Scientist: Which surface of the target does the binder cover?

Colleague: A helix and the neighboring strands and loops of single-stranded DNA-binding protein from Treponema sp., possibly one domain of it. The structures and outcomes here are all computed predictions, with no assay behind them.

Scientist: The target sequence is MNSITLHGKVTKNAEMKLVYIGREPTPVAVFTVVDIGLPYQQSEPLFIQVNYRKEAASLIYKYLVENKEILIHGMLRQKFVRDGESGNKSVRYFILAETVELLPVFPPKHTKDQAESREEEK

The starting design, a 67-residue minibinder, is SRRGRELMRLLRRMIRLEKLLGADERDFRRPEVLRYLNLAANADSPAERERVMREFEAFAEREARRR

In silico complex, binder last:
Amino acid sequence: MNSITLHGKVTKNAEMKLVYIGREPTPVAVFTVVDIGLPYQQSEPLFIQVNYRKEAASLIYKYLVENKEILIHGMLRQKFVRDGESGNKSVRYFILAETVELLPVFPPKHTKDQAESREEEK
Amino acid sequence: SRRGRELMRLLRRMIRLEKLLGADERDFRRPEVLRYLNLAANADSPAERERVMREFEAFAEREARRR
């Protein structure tokens, strides 16, 4: 069991797919998030696929577009995939999202948010 | 299926909301719209989601009258 919180940006417009659990269709939003990190972390950008498997995926997948800033809470999972050309099996990691929060999009400008620390709610 | 019909109903409601708000598909400039979307997406139950959706629809109707 694990828990992941990821703040990042959607890299390309999300796709919505149907996944069958038994015979019941469940919508799944599938997209990739990038977290470029901070310079002092001395790491490469993190690219990771996210699967959001809930009925609510049908509400929000159209808003999961390139550059959309989001906050995700979920679990890190893995799957095996086969390279179609070589047939080699490789491991891919993804986040199985429990929640996806759409964050505001403002042009980078002078805002009061820079002047205030975000603390726990008053 | 029942689940399929519920999904289609939700999609139809989203189409109507978008028409009422007059928004392009990516209008995130209204904090209230973003809040309603997040509340509906992360609702704990179908009953809570239905309540949020009704409030969202009422808000959209009020906004449509302002135009």

We call the best design so far the template. Is predicted binding better after R26L+A41Y, or not?

Colleague: Not. It's worse. Binder Ala41, in helix 3, rests on target Ile60 and hydrogen-bonds through its backbone to Tyr52. Tyrosine also reaches Ala56, Leu59 and Tyr63, but the binder shifts, and its first helix loses contacts with target Ser58, Leu59 and Lys62. The ring may be too bulky, though R26L, in helix 2, also removes a faint touch on target Val65.

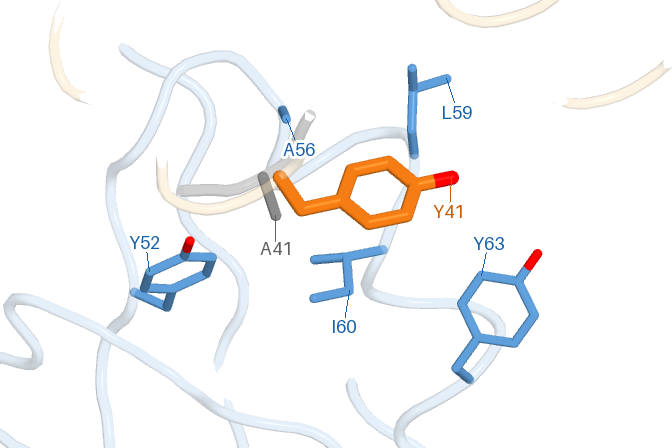
A41Y beside target Tyr52, Ala56, Leu59, Ile60 and Tyr63, with the old side chain gray, the new one orange and target residues blue. These views use one predicted model apiece and draw its polar contacts as dashes; the description keeps to bonds found in a majority of the models.

Scientist: If R26L+N38F were adopted, would it be worth keeping?

Colleague: No, predicted binding declines. Binder Asn38, in helix 3, hydrogen-bonds to the backbone of target Leu102. Phenylalanine lies against Thr99 and Glu101 but cannot make that bond. Binder Leu26 now meets target Tyr63, while binder Leu37 loses Tyr63 and Leu102. The missing bond is a plausible cause, but it isn't isolated.

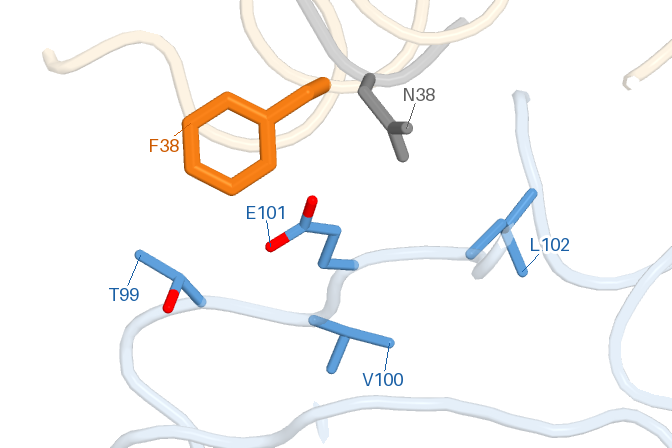
N38F with target Thr99, Val100, Glu101 and Leu102.

Scientist: What's the predicted effect of E18A on binding?

Colleague: Negative, and strongly so. Binder Glu18, in helix 1, forms a salt bridge with target Lys62 and a hydrogen bond to Tyr63. Alanine can make neither, and the binder has no reliable placement. As the only substitution, it suggests that these polar links anchor the interface.

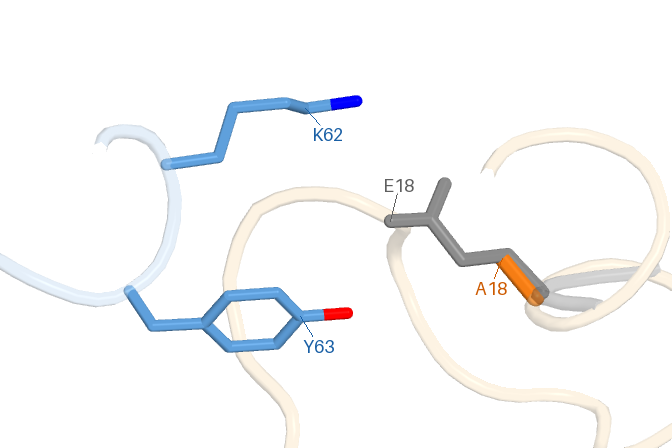
E18A laid onto the earlier design's pose, with target Lys62 and Tyr63.

Scientist: Is E18Q+L37W expected to bind more strongly or weakly than the template?

Colleague: More weakly. Glutamine keeps Glu18's shape but lacks the charge that pairs with target Lys62. Tryptophan is much larger than binder Leu37, which nestles from helix 3 against target Tyr63 and Leu102. Either could be responsible, and the position of the binder is too uncertain to read new contacts.

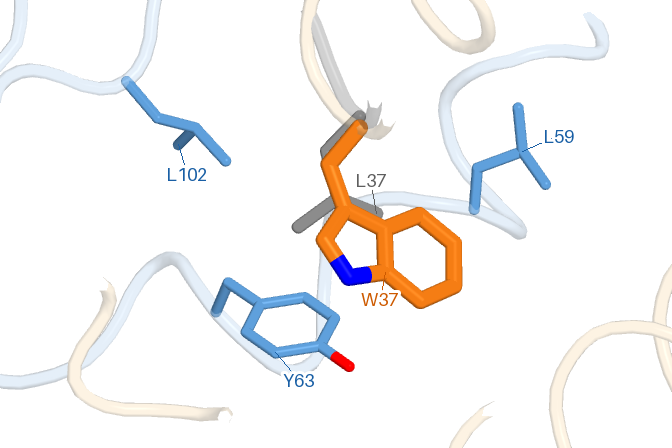
L37W laid onto the earlier design's pose, with target Leu59, Tyr63 and Leu102.

Scientist: Does M14F+N42F improve predicted binding?

Colleague: No, it's far worse. Binder Met14, in helix 1, touches target Leu59, and binder Asn42, in helix 3, touches target Thr99. With rigid rings at both places, no convincing complex emerges. Crowding is possible, but the blame can't be divided.

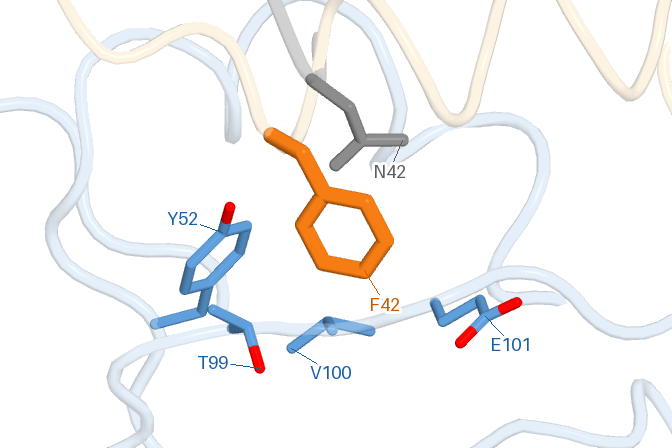
N42F with target Tyr52, Thr99, Val100 and Glu101.

Scientist: Would F28W+A41Y be worth keeping?

Colleague: No, computed binding falls. Binder Phe28, in a loop, lies against target Tyr63 and Lys68; tryptophan keeps only Tyr63. Binder Tyr41 again spreads across the target helix, and again the binder moves, pulling Met14 off target Leu59. That repetition casts suspicion on the tyrosine.

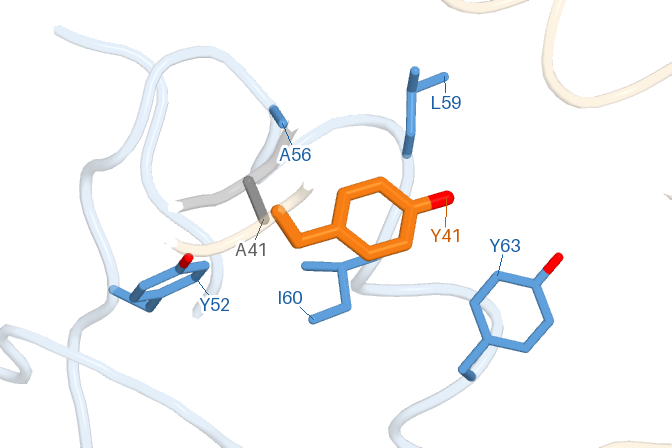
A41Y with target Tyr52, Ala56, Leu59, Ile60 and Tyr63.

Scientist: What does S1V+N38R do to modelled binding?

Colleague: Negative, by a wide margin. Binder Ser1, at the chain's tip, only grazes target Glu24 and Pro25, so I suspect position 38 more. Arginine might seem suited to target Glu101, but it is probably too long to reproduce asparagine's bond to the Leu102 backbone. There's no dependable pose to confirm that.

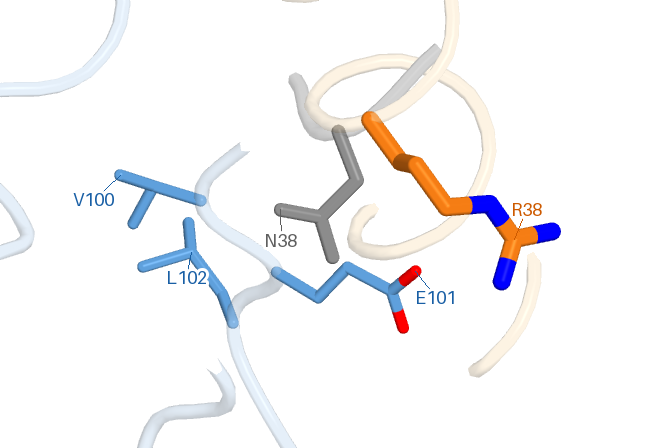
N38R with target Val100, Glu101 and Leu102.

Scientist: Is the L37F variant a stronger or weaker binder?

Colleague: Weaker, in the prediction. The ring keeps leucine's contacts with target Tyr63 and Leu102 and adds Ile60. But the binder shifts, and its Arg3, Leu11 and Phe28 come away from target Glu24, Ser58 and Lys68, respectively. A local gain seems to cost the fit elsewhere.

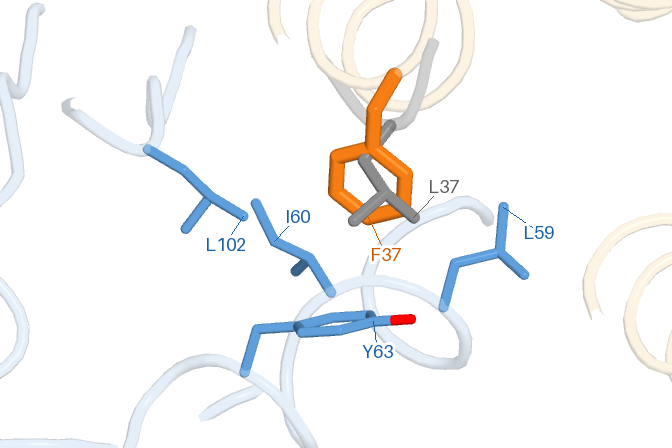
L37F with target Leu59, Ile60, Tyr63 and Leu102.

Scientist: Is binding predicted to be better after N42G?

Colleague: No, worse. Binder Asn42 leans on target Thr99, whereas glycine, with no side chain, makes no lasting contact. Glycine also tends to loosen helices, so both effects may contribute.

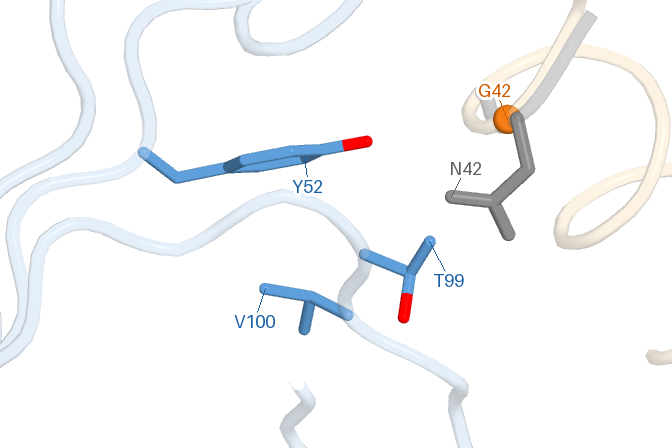
N42G with target Tyr52, Thr99 and Val100.

Scientist: Would E18L+F28Y be worth adopting?

Colleague: No, expected binding drops sharply. Leucine at binder position 18 cannot pair with target Lys62 or hydrogen-bond to Tyr63. Tyrosine adds a hydroxyl to the binder ring beside target Tyr63 and Lys68. The binder finds no trustworthy position. Given E18A, losing the glutamate could suffice, so F28Y is hard to judge.

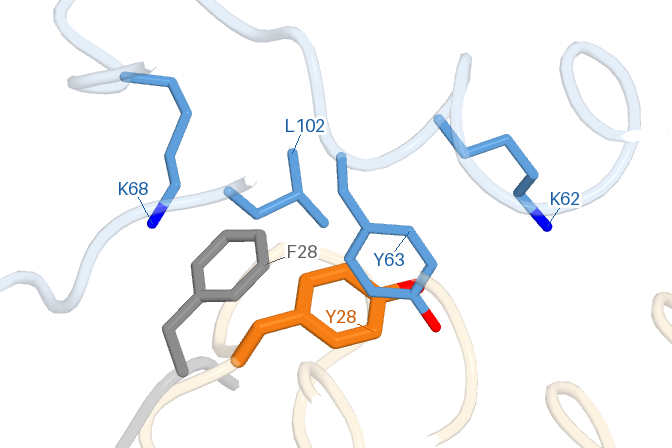
F28Y laid onto the earlier design's pose, with target Lys62, Tyr63, Lys68 and Leu102.

Scientist: What's the predicted effect of L37N?

Colleague: Strongly negative. Asparagine is close to leucine in size, but puts a polar amide against target Tyr63 and Leu102, and the docking becomes uncertain. Together with L37F, this suggests that the site needs both hydrophobic character and a leucine-like shape.

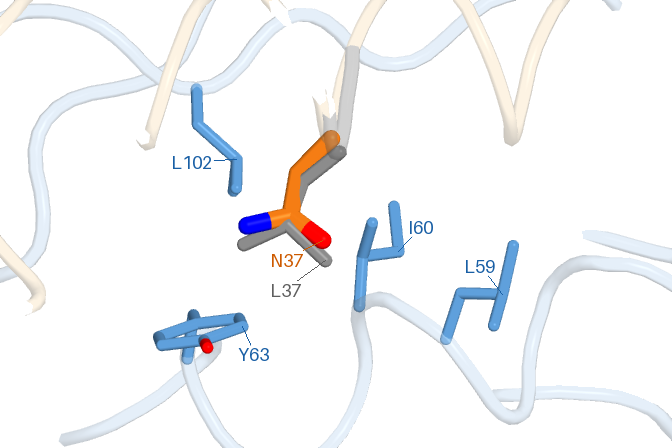
L37N with target Leu59, Ile60, Tyr63 and Leu102.

Scientist: Is L10Y+A41R stronger or weaker than the template?

Colleague: Predicted to be much weaker. Binder Leu10, in helix 1, touches target Leu59, and Ala41 sits against target Ile60. Both become larger and more polar at a hydrophobic patch, a likely mismatch. With no settled pose, I can't separate them. The starting design is still the template.

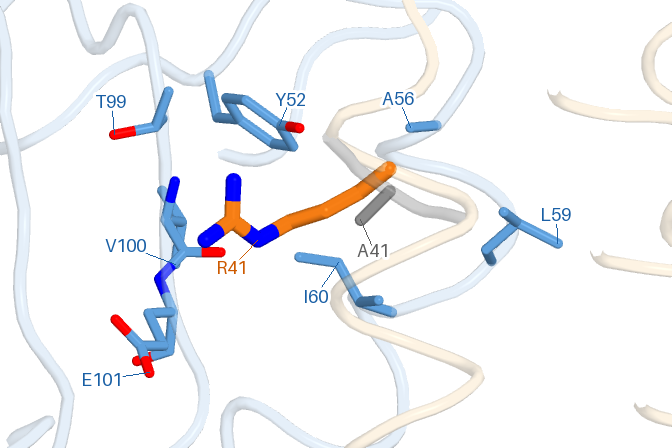
A41R laid onto the earlier design's pose, with target Tyr52, Ala56, Leu59, Ile60, Thr99, Val100 and Glu101.

Scientist: Is predicted binding better after E25M, or not?

Colleague: Better, yes. Binder Glu25, in helix 2, hardly reaches target Tyr63, whereas methionine settles against it. A flexible nonpolar chain probably suits that ring better than a carboxylate does. Binder Arg3 also gains a backbone hydrogen bond to target Glu24. The template now carries E25M.

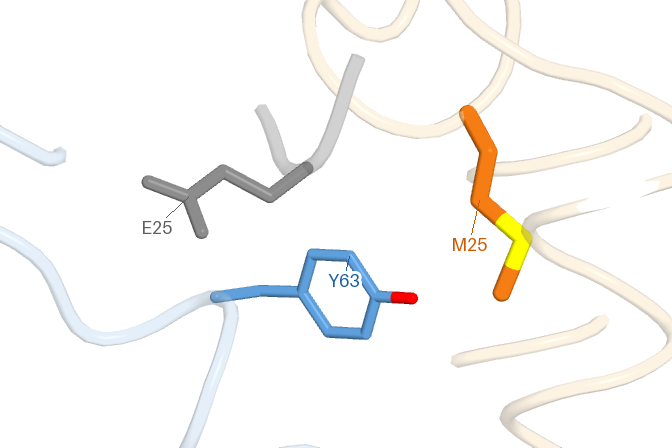
E25M beside target Tyr63, with the old binder laid onto the new pose.

Scientist: If A41F were added, would it be worth keeping?

Colleague: No, modelled binding declines. Phenylalanine keeps alanine's links to target Tyr52 and Ile60 and adds Ala56, Leu59, Tyr63 and Leu102. Yet the binder is displaced: its Arg3 leaves target Glu24, and its Met14 leaves Leu59. This step isolates position 41, and every larger residue tried there appears in a poorer design, so space seems to be the limit.

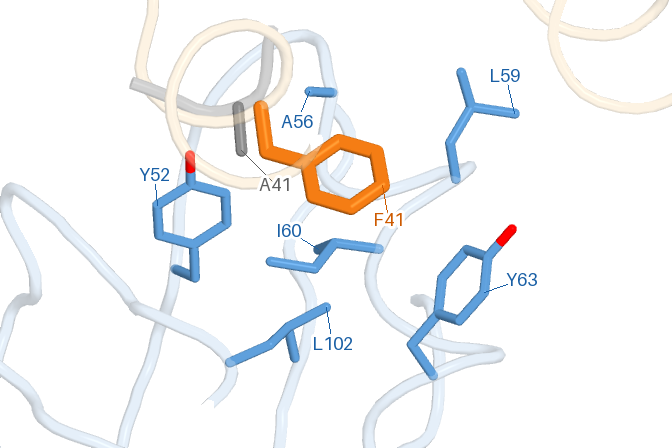
A41F with target Tyr52, Ala56, Leu59, Ile60, Tyr63 and Leu102.

Scientist: What does R29E+M53H do to predicted binding?

Colleague: Negative, heavily. Binder Arg29, in a loop, has no regular partner; glutamate reaches target Pro108 and Lys109 and hydrogen-bonds to the latter's backbone. In binder helix 4, histidine loses Met53's light touch on target Leu59. These contacts don't explain so large a drop.

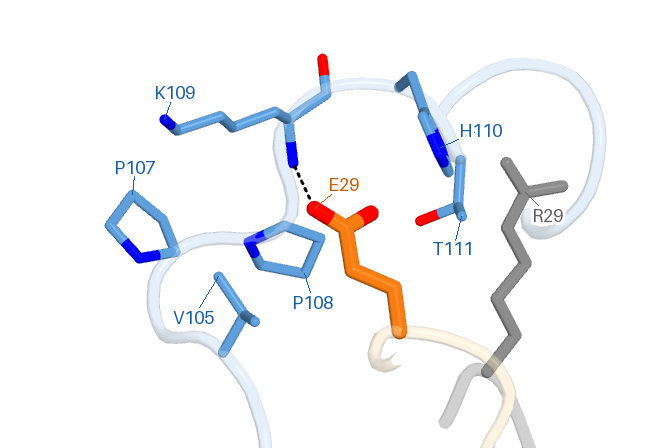
R29E with target Val105, Pro107, Pro108, Lys109, His110 and Thr111.

Scientist: Is R3E+L37F a stronger or weaker binder?

Colleague: Weaker, as computed. Binder Arg3, in helix 1, lies along target Glu24 and Pro25 and forms a salt bridge with Glu55. Glutamate brings a like charge and only brushes Glu55. Binder Phe37 again adds target Ile60, while Met25 loses target Tyr63 and Ala41 loses Ile60. L37F is unfavorable alone on the earlier template, so the charge reversal's share is unclear.

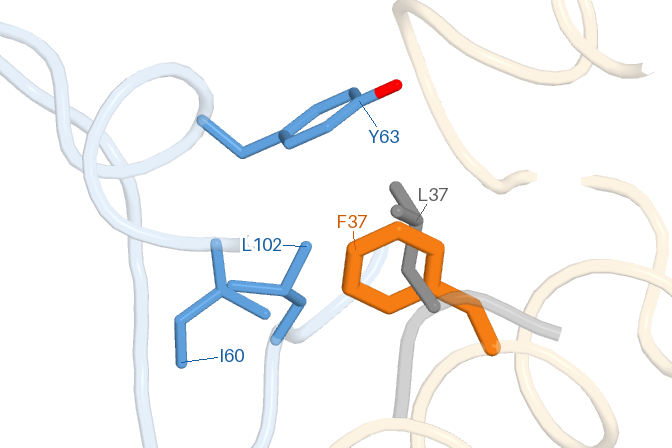
L37F with target Ile60, Tyr63 and Leu102.

Scientist: Is expected binding better after S1E+E18L?

Colleague: No, far worse. Binder Leu18 gives up the salt bridge to target Lys62 and the hydrogen bond to Tyr63, which it now only skims. Binder Glu1 loses serine's faint contacts, and Arg3 leaves target Glu24. A new salt bridge from binder Asp44 to target Lys54 doesn't compensate. This fits the other replacements of Glu18, though S1E may contribute.

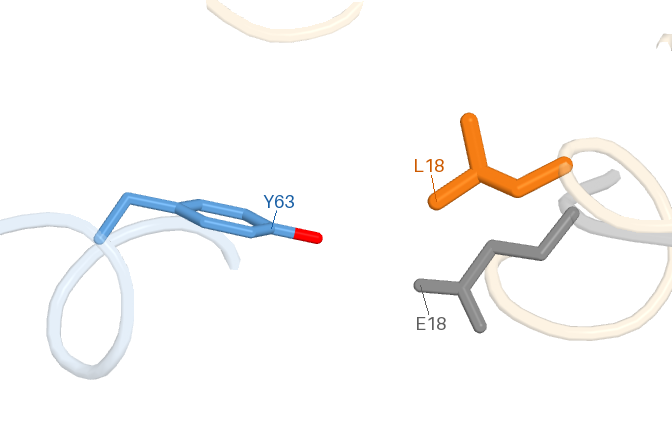
E18L beside target Tyr63, with the old binder laid onto the new pose.

Scientist: Would L7F+M14E be worth keeping?

Colleague: Yes, predicted binding improves greatly. Both sit in binder helix 1. Leu7 touches only target Pro27; phenylalanine also covers Met16, Glu55 and Ser58, with a backbone hydrogen bond to Ser58. Glu14 keeps methionine's contact with target Leu59 and adds a salt bridge to Lys62 and a hydrogen bond to Tyr63. Binder Glu6's like-charge encounter with target Glu55 eases, though binder Arg49's salt bridge to it goes. The ring appears to fill spare room and the acid to complement the lysine, but neither is tried alone. Both join the template.

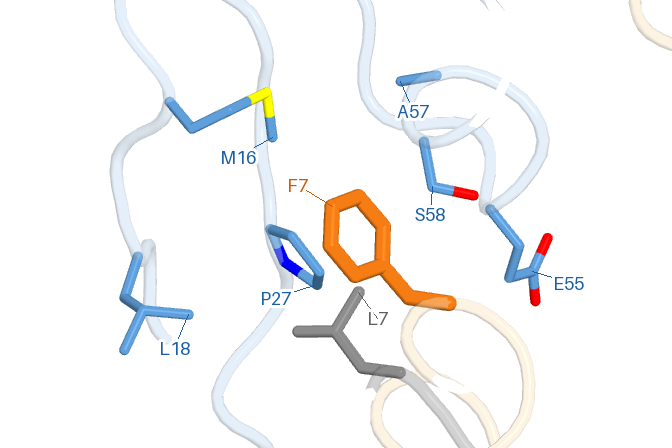
L7F with target Met16, Leu18, Pro27, Glu55, Ala57 and Ser58.

Scientist: Which design comes out best overall?

Colleague: The one carrying L7F+M14E+E25M, with a confidently modelled interface and predicted binding far above the start. Its sequence is SRRGREFMRLLRREIRLEKLLGADMRDFRRPEVLRYLNLAANADSPAERERVMREFEAFAEREARRR

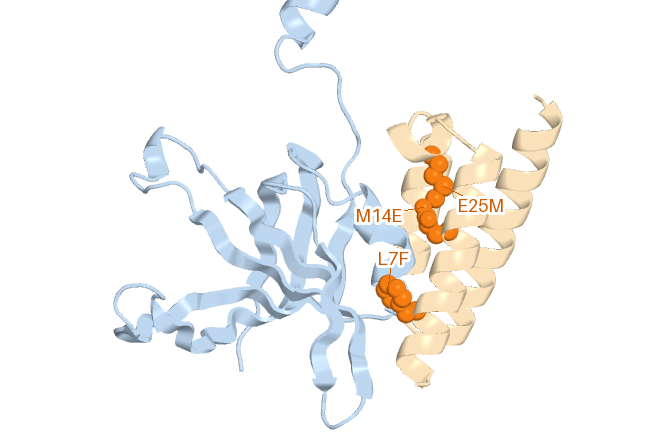
The whole final complex, with the target pale blue, the binder pale orange and side chains that differ from the start as orange spheres.

Scientist: So what does this target want from a binder?

Colleague: The predictions favor acidic side chains facing target Lys62. Binder Glu18 and Glu14 both pair with it in the final design, where Glu14 supplies the hydrogen bond to Tyr63. They also favor nonpolar cover for that tyrosine from binder Met25, Phe28 and Leu37, and, alongside Glu14, an aromatic ring at binder position 7 against target Met16 and Pro27.

In binder helix 3, they favor a close fit: leucine at 37, a small alanine at 41 against target Ile60, and asparagines at 38 and 42, which in the final design hydrogen-bond to the backbone of target Leu102 and Val100. They argue against removing Glu18's charge, making position 37 polar, or putting glycine at 42. Rings at 37 or 41 are also disfavored, since they gain local contacts while the binder loses others across the interface.